# Mutating a nanobody against a Bacillus DUF4046 domain-containing protein

Target, a DUF4046 domain-containing protein from Bacillus (possibly a single domain of it): MQIKAITIEEIYQEILDGKRIRFPPNTWKLDKNNEMAKRVTRYLVTNILNWNEEEIKQNWNNALIAKYRLRGVLKHKYENSPYGMINDLYPNRFKEWEFKMTPLNFWTKKKPYNY

Starting nanobody, numbered sequentially along the chain: QVQLVESGGGLVQPGGSLRLSCAASGSNFSDSNFGWYRQAPGKQRELVAHISSNGFTNYADSVKGRFTISRDNAKNTVYLQMNSLKPEDTAVYYCNEGVYEFDNGTVFFIPKEDSWGQGTQVTVSS

Predicted complex (target, then binder):
């Protein structure tokens, strides 16, 4: 009874192409274990941008994520933390202080940078 | 729960156009998602297009570019504009309410109810 399936990456590409405005309703609410969030994040980093680790550290920030239409993922799944978003995708690959843009409250949290 | 009635079908020549209507009664139309389905003689019912409460749409490959699903919340009505009709589009067309489900990164549109109305017949023939 179902229509031919469409992946979250296909939907995301159509959003980037301007052919589609938004994700299906409740996409992020129904996203268990951030599986869909991680899939669109990986797609952006690897398929769209094709960034290595150094490029990620230099350019991954709120403005870039908003430019590439993933503001909703950042807000709903990662508490507006670009570091949280990339660290969920690539655990233990980056330290938060290695990124050029740091969340405002980073300096008050006594992260490893301050220890 | 919404009640749905299909209309707008008819006989049309190849290359012609038809606009189907799916009139809803009951509450919460604006919060609901809808799909158009079709069933040709001897075939299984297939999903043709769907539209969400937030305007998300998708189409079967066989109709993409020729059919447009839309909704008018003020009239509690879902439409299917069918252009460039082919004999292969001949079928009884049905609408139904649905929900979105996600599995392994794939989006599915699932009919909310197992019951189907009478539908509206579309016949494309010269």
């Amino acid at each position: 009874m179902q229509i031919k399936a469409i992946t979250i990456e296909e939907i995301y590409q159509e959003i980037l192409d301007g052919k589609r405005i938004r994700f299906p309703p409740n996409t992020w609410k129904l996203d268990k274990n951030n599986e869909m969030a991680k899939r669109v994040t990986r797609y952006l980093v690897t398929n769209i941008l094709n960034w290595n680790e150094e490029e990620i550290k230099q350019n991954w920030n709120n403005a870039l994520i908003a430019k590439y239409r993933l503001r909703g993922v950042l807000k709903h799944k990662y508490e507006n933390s670009p570091y949280g978003m990339i660290n969920d995708l690539y655990p233990n690959r980056f330290k938060e202080w290695e990124f050029k843009m740091t969340p405002l409250n980073f300096w008050t949290k006594k992260k490893p940078y301050n220890y | 729960q919404v009640q749905l009635v299909e209309s707008g079908g008819g006989l049309v020549q190849p290359g012609g156009s038809l606009r189907l209507s799916c009139a809803a009664s009951g509450s919460n139309f604006s919060d609901s998602n809808f799909g158009w389905y079709r069933q040709a003689p001897g075939k299984q019912r297939e999903l043709v297009a769907h539209i969400s409460s937030n305007g998300f749409t998708n189409y079967a490959d066989s109709v993409k570019g020729r059919f447009t699903i839309s909704r008018d919340n003020a009239k509690n009505t879902v439409y299917l504009q069918m252009n460039s009709l082919k004999p292969e589009d001949t079928a009884v067309y049905y609408c139904n309410e649905g929900v979105y489900e996600f599995d392994n990164g794939t989006v599915f549109f699932i009919p909310k109810e197992d019951s189907w109305g009478q539908g509206t017949q579309v016949t494309v023939s010269s």

All structures and binding effects described here were computed, not measured.

## S52R/V107A/I110R

Predicted binding by the S52R/V107A/I110R variant fell far behind that of the starting design, the initial running best. In that design, Ser52 in CDR2 lay against target Pro25, while Val107 in CDR3 formed a backbone hydrogen bond with target Ile6 and packed against Ile11 and Pro24. Binder Ile110 had no consistent contact. The variant could not be placed reliably on the target. Alanine may have underfilled a hydrophobic site, or arginine crowded Pro25, but the effects could not be separated.

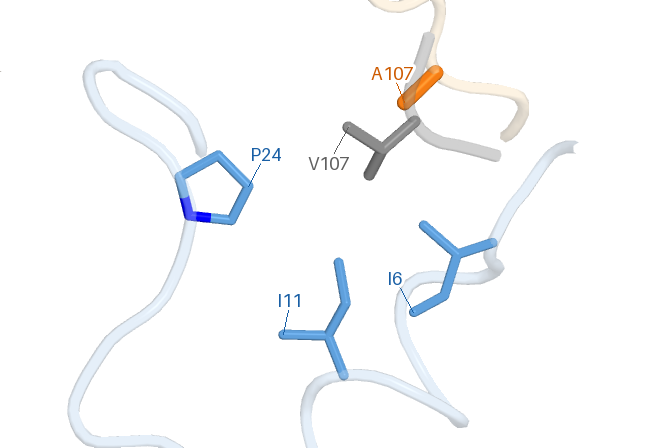
V107A near target Ile6, Ile11 and Pro24, with the variant overlaid on the earlier pose, the old side chain gray, the new one orange and target residues blue. The close-ups each come from a single predicted structure, whose polar contacts are dashed; only those that persist from model to model count as bonds in the text.

## F102L

When F102L was modeled, it appeared to impair binding. Phe102 in CDR3 had spread across target Pro24, Thr27, Leu30 and Met36, and with leucine the binding geometry became uncertain. Leucine is also hydrophobic, so the broad, flat ring itself probably mattered.

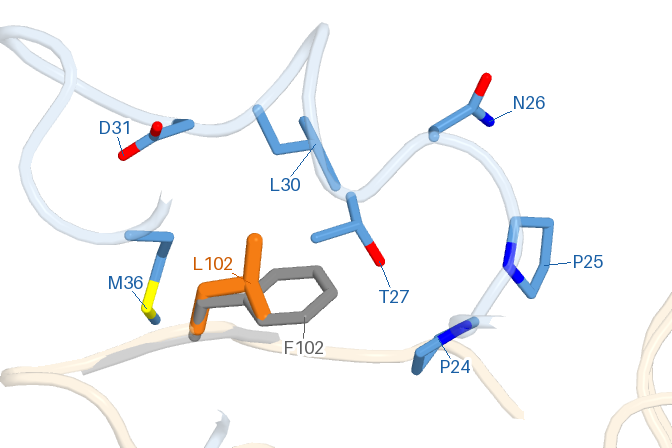
F102L among target residues including Pro24, Thr27, Leu30 and Met36.

## T57V/N58S/T106G

T57V/N58S/T106G came out behind the running best in the predictions. In CDR2, the backbone of Thr57 had hydrogen-bonded to target Arg20, and Asn58 had only grazed target Ile3, Ile6 and Arg20. Thr106 in CDR3 had rested on target Ala5. No dependable pose emerged. Glycine removes a side chain and loosens the backbone, which may have unsettled CDR3, though either CDR2 mutation could have contributed.

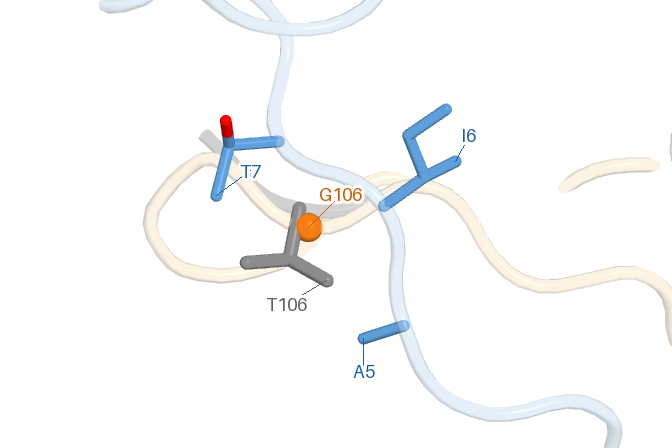
T106G beside target Ala5, Ile6 and Thr7.

## S53D/Y100F

Computed binding by the S53D/Y100F variant trailed that of the running best. Ser53 in CDR2 had brushed target Pro25, and Tyr100 in CDR3 had packed against target Pro24 and Pro25. The variant's position on the target was unresolved. Phenylalanine kept the ring, leaving the lost hydroxyl or the new charge near a nonpolar proline as possible causes.

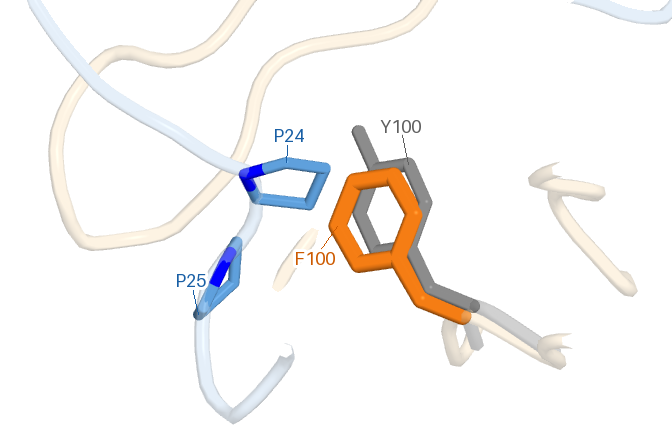
Y100F next to target Pro24 and Pro25.

## G55K/V107W

Modeling G55K/V107W suggested that it weakened binding. Gly55 in CDR2 had been at the fringe of target Arg22, while binder Val107 had sat against target Ile11 and Pro24. There was no trustworthy complex to inspect. Lysine might have been repelled by the arginine, and tryptophan might have been too bulky for its site.

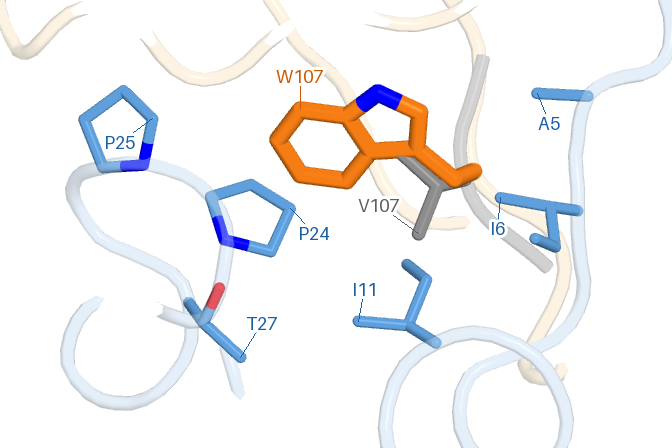
V107W among target residues including Ile6, Ile11 and Pro24.

## N33F/N58G/D103I

N33F/N58G/D103I was predicted to come out ahead of the running best. In CDR1, Asn33 had scarcely reached target Pro25, whereas Phe33 packed against it. In CDR2, Gly58 kept only a faint contact with target Ile3, losing those that Asn58 had made with Ile6 and Arg20. CDR3 position 103 had no steady contact before or after.

Aromatic rings pair well with proline, making Phe33 a plausible contributor, although no variant isolated it. All three mutations were carried forward.

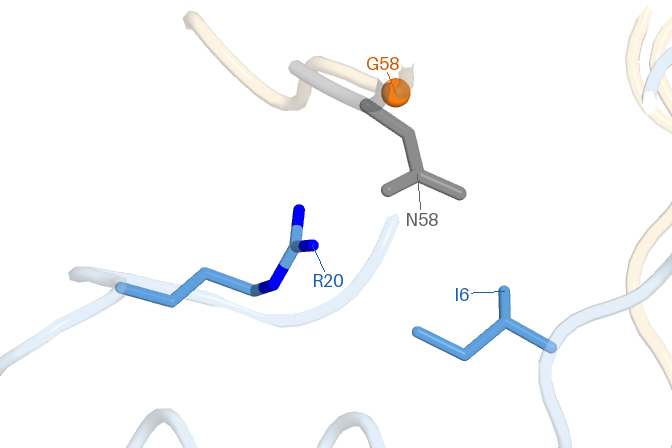
N58G near target Ile6 and Arg20.

## N28D/T106V

Predicted binding by the N28D/T106V variant fell short of the new running best. CDR1 position 28 made no lasting contact as either residue, and binder Val106 rested on target Ala5 just as threonine had. The contacts did not explain the decline.

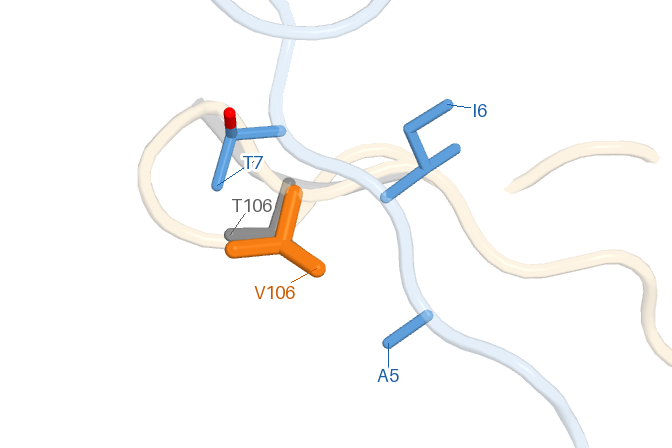
T106V beside target Ala5, Ile6 and Thr7.

## N54E/Y59I

In the model, N54E/Y59I appeared to impair binding severely. Asn54 in CDR2 had packed against target Arg22 and Pro25, hydrogen-bonding to Arg22 through its own backbone and also to the backbone of target Phe23. Nearby, binder Tyr59 had merely skimmed target Ile3. The variant had no well-defined pose.

Glutamate might seem a natural partner for arginine, but it is longer than asparagine and its side chain cannot donate a hydrogen bond. That may have broken the link to Phe23, though Y59I could share the blame.

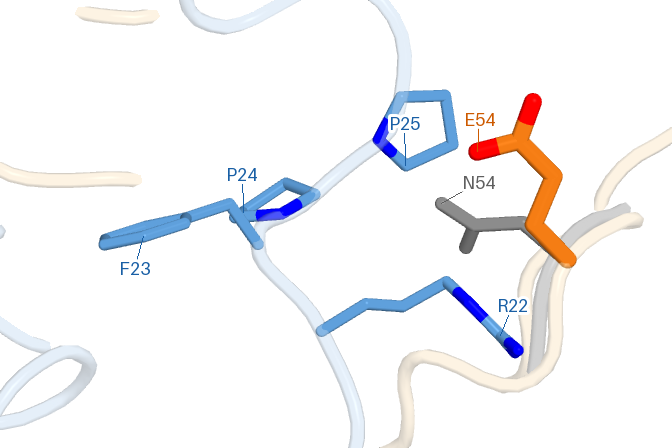
N54E alongside target Arg22, Phe23, Pro24 and Pro25.

## F102L on the N33F/N58G/D103I background

On this background, F102L came out far behind the running best in predicted binding. Binder Phe102 had still covered target Pro24, Thr27, Leu30 and Met36, and leucine again left the pose in doubt. The same direction of effect on two backgrounds strengthened the case for a large ring here.

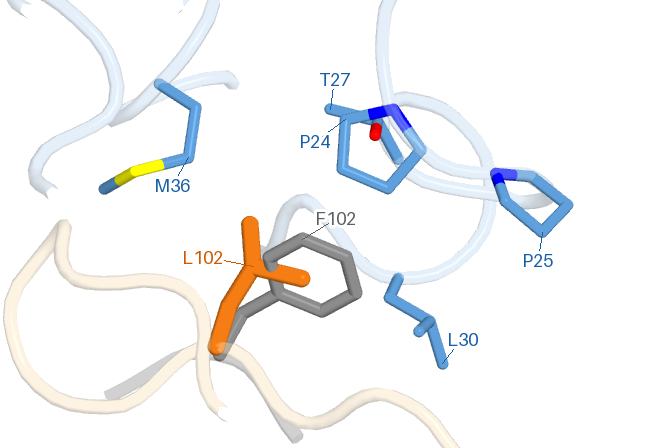
F102L near target Pro24, Pro25, Thr27, Leu30 and Met36.

## V107L/P111K

Computed binding by the V107L/P111K variant far surpassed that of the running best. Binder Leu107 kept valine's backbone hydrogen bond to target Ile6 and its packing against Ile11 and Pro24, and it added packing against Ile6. Farther along CDR3, Pro111 had only grazed target Met1, and Lys111 had no persistent contact.

Neighboring contacts shifted too. Binder Tyr100 regained target Pro24, while binder Phe102 gave up target Leu30 and picked up Ile8 and Ile11. The longer leucine may have helped seat the loop on this hydrophobic surface, although this pair alone could not establish that. Both mutations were kept.

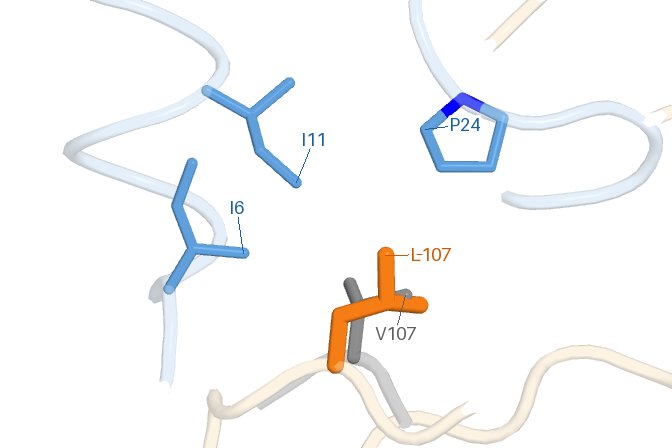
V107L against target Ile6, Ile11 and Pro24.

## S52G

When S52G was modeled, it appeared to enhance binding. Binder Ser52 had packed against target Pro25, which glycine hardly reached, so no added contact accounted for the gain. Removing the side chain may have relieved crowding or let CDR2 adopt a more suitable shape. Gly52 joined the running best.

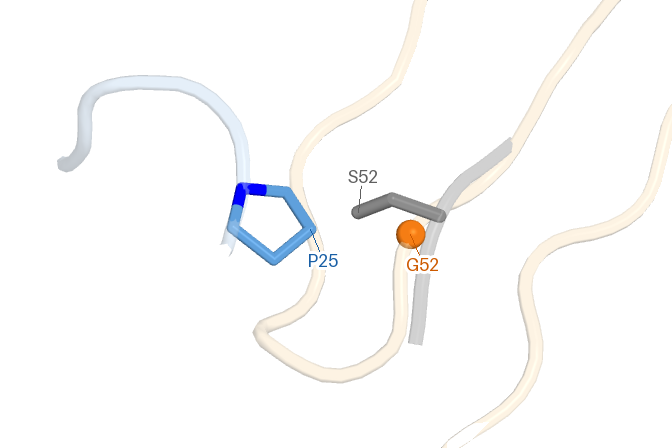
S52G beside target Pro25.

## T57N/G105N

T57N/G105N was predicted to finish behind the running best. Binder Asn57 preserved threonine's backbone hydrogen bond to target Arg20. In CDR3, Asn105 kept glycine's backbone bond to target Ile8, added packing against target Thr7 and Arg39, and hydrogen-bonded to Glu9. However, binder Asn104 lost its backbone bond to Arg39.

The new side chain may have displaced that interaction or strained a turn suited to glycine, and T57N may also have had a cost. Extra contacts did not guarantee a better prediction.

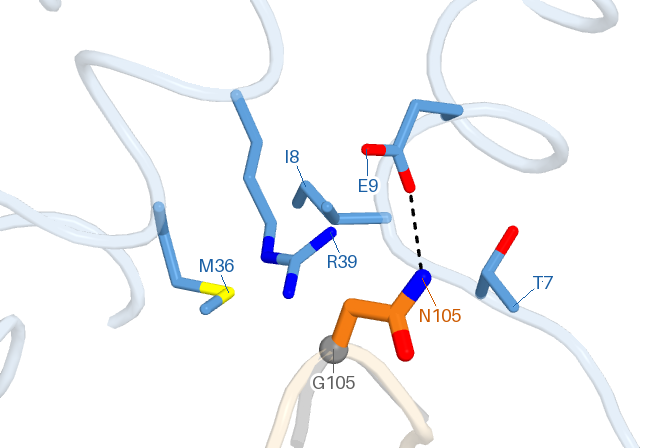
G105N among target Thr7, Ile8, Glu9, Met36 and Arg39.

## F56I

Predicted binding by the F56I variant trailed that of the running best by a wide margin. Phe56 in CDR2 had nestled against target Ile11, Arg20, Phe23 and Pro24, and with isoleucine no convincing pose was found. This single mutation suggested that hydrophobicity was not enough: a branched side chain probably could not span the site as the ring had.

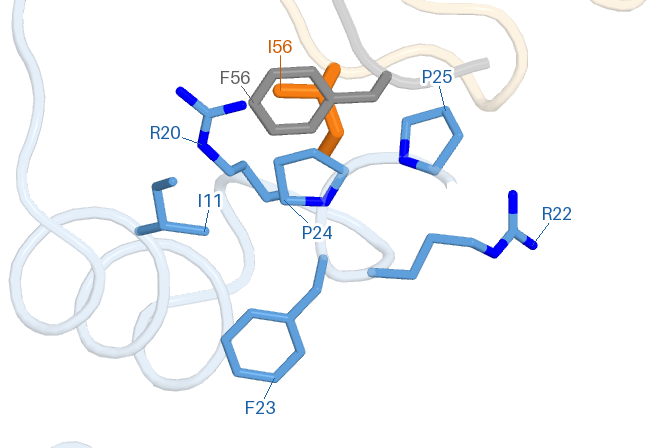
F56I among target residues including Ile11, Arg20, Phe23 and Pro24.

## T106N/L107R

Modeling T106N/L107R pointed to a large loss of binding. Binder Thr106 had lain on target Ala5, and binder Leu107 against target Ile6, Ile11 and Pro24. The variant could not be positioned with any certainty. Burying arginine's charge among nonpolar residues would be costly, making it the likelier cause, though T106N was not tried alone.

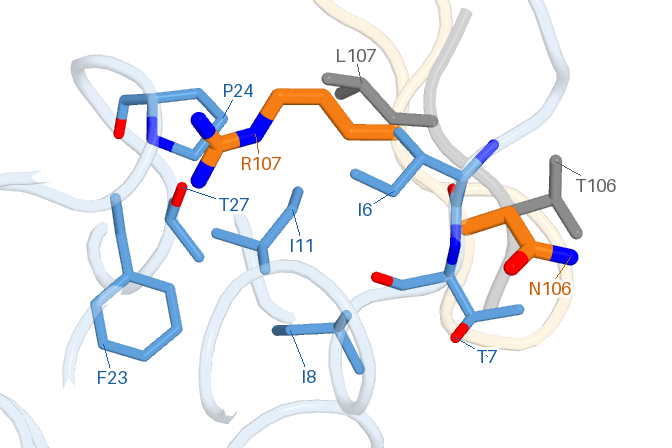
L107R and T106N near target residues including Ile6, Ile11 and Pro24, with the variant overlaid on the earlier pose.

## L107V

L107V came out far behind the running best in the predictions. Binder Val107 retained the backbone bond to target Ile6 and the packing against Ile6 and Ile11, but lost Pro24. Binder Phe102 also lost target Ile8 and Ile11, while binder Phe108 gained target Ala5.

Because Lys111 stayed in place, this reversion isolated the value of leucine on this background. It supported the inference that Leu107 both filled its own site and helped position Phe102.

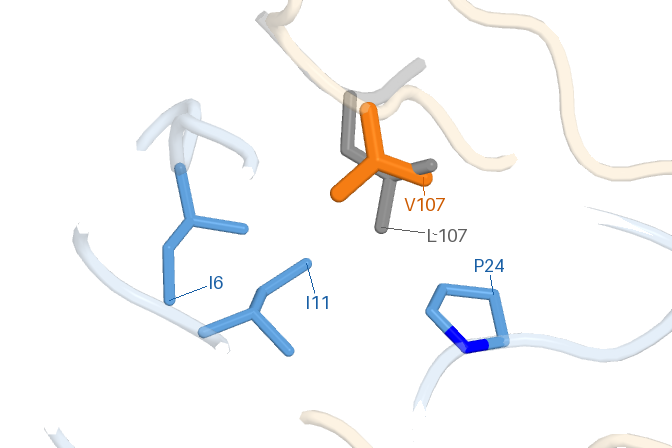
L107V near target Ile6, Ile11 and Pro24.

## F33M/F56P

Computed binding by the F33M/F56P variant fell far below that of the running best. Binder Phe33 had covered target Pro25, and binder Phe56 had contacted target Ile11, Arg20, Phe23 and Pro24. Without the two rings, the pose was indeterminate. Proline is small and restricts the backbone, so F56P could well have been sufficient, given the F56I result. The effect of Met33 remained unknown.

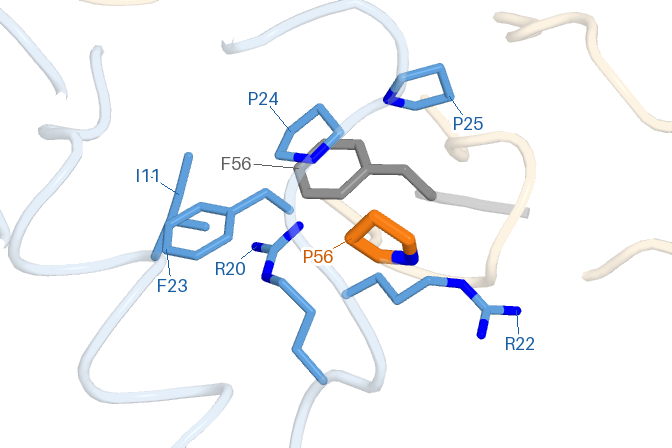
F56P among target residues including Ile11, Arg20, Phe23 and Pro24.

## N104G

In the model, N104G appeared to leave binding essentially unaffected. Position 104 in CDR3 hydrogen-bonded to target Arg39 through its backbone, which glycine did too, so the side chain seemed dispensable. The running best kept Asn104.

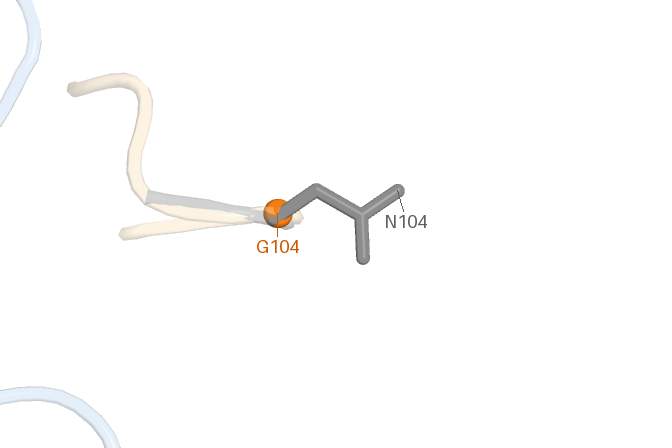
N104G, with no target residue close enough to be drawn.

## The final design

The overall best carried N33F/S52G/N58G/D103I/V107L/P111K. It had a confidently modeled interface and was predicted to bind far better than the starting design.

Final sequence: QVQLVESGGGLVQPGGSLRLSCAASGSNFSDSFFGWYRQAPGKQRELVAHIGSNGFTGYADSVKGRFTISRDNAKNTVYLQMNSLKPEDTAVYYCNEGVYEFINGTLFFIKKEDSWGQGTQVTVSS

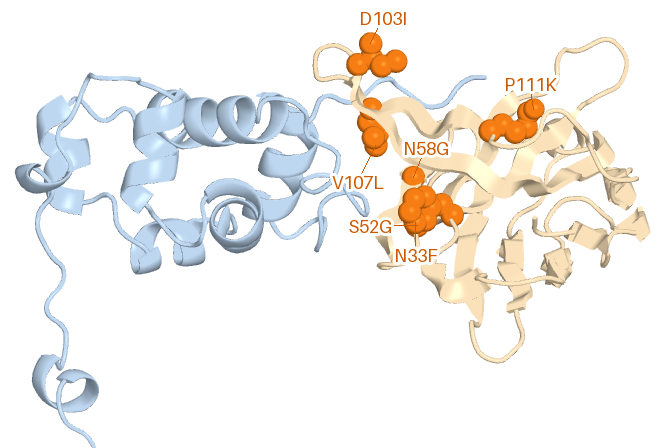
The final complex, with the target pale blue, the binder pale orange and side chains that differ from the start shown as orange spheres.

## What this target wants from a binder

The predictions favored hydrophobic side chains of the right shape around target Ile11 and Pro24. Binder Phe56, Phe102 and Leu107 all converged there, and each had support from single mutations: phenylalanine beat isoleucine at 56 and leucine at 102, while leucine beat valine at 107. Binder Phe33 and Tyr100 added rings against target Pro25, though their individual contributions were untested. Nearby, glycine was preferred to serine at binder position 52.

Hydrogen bonds bordered this core. The backbones of binder Gly105 and Leu107 paired with those of target Ile8 and Ile6, the backbones of binder Thr57 and Asn104 engaged target Arg20 and Arg39, and binder Asn54 bonded to the backbone of target Phe23. Of these, position 104 tolerated losing its side chain.

The predictions argued most clearly against giving up the rings at binder positions 56 and 102 or shortening Leu107. With less certainty, since these mutations came in combinations, they also disfavored tiny, very bulky or charged residues at 107, charges at 52 through 55, and replacing Gly105 or Thr106.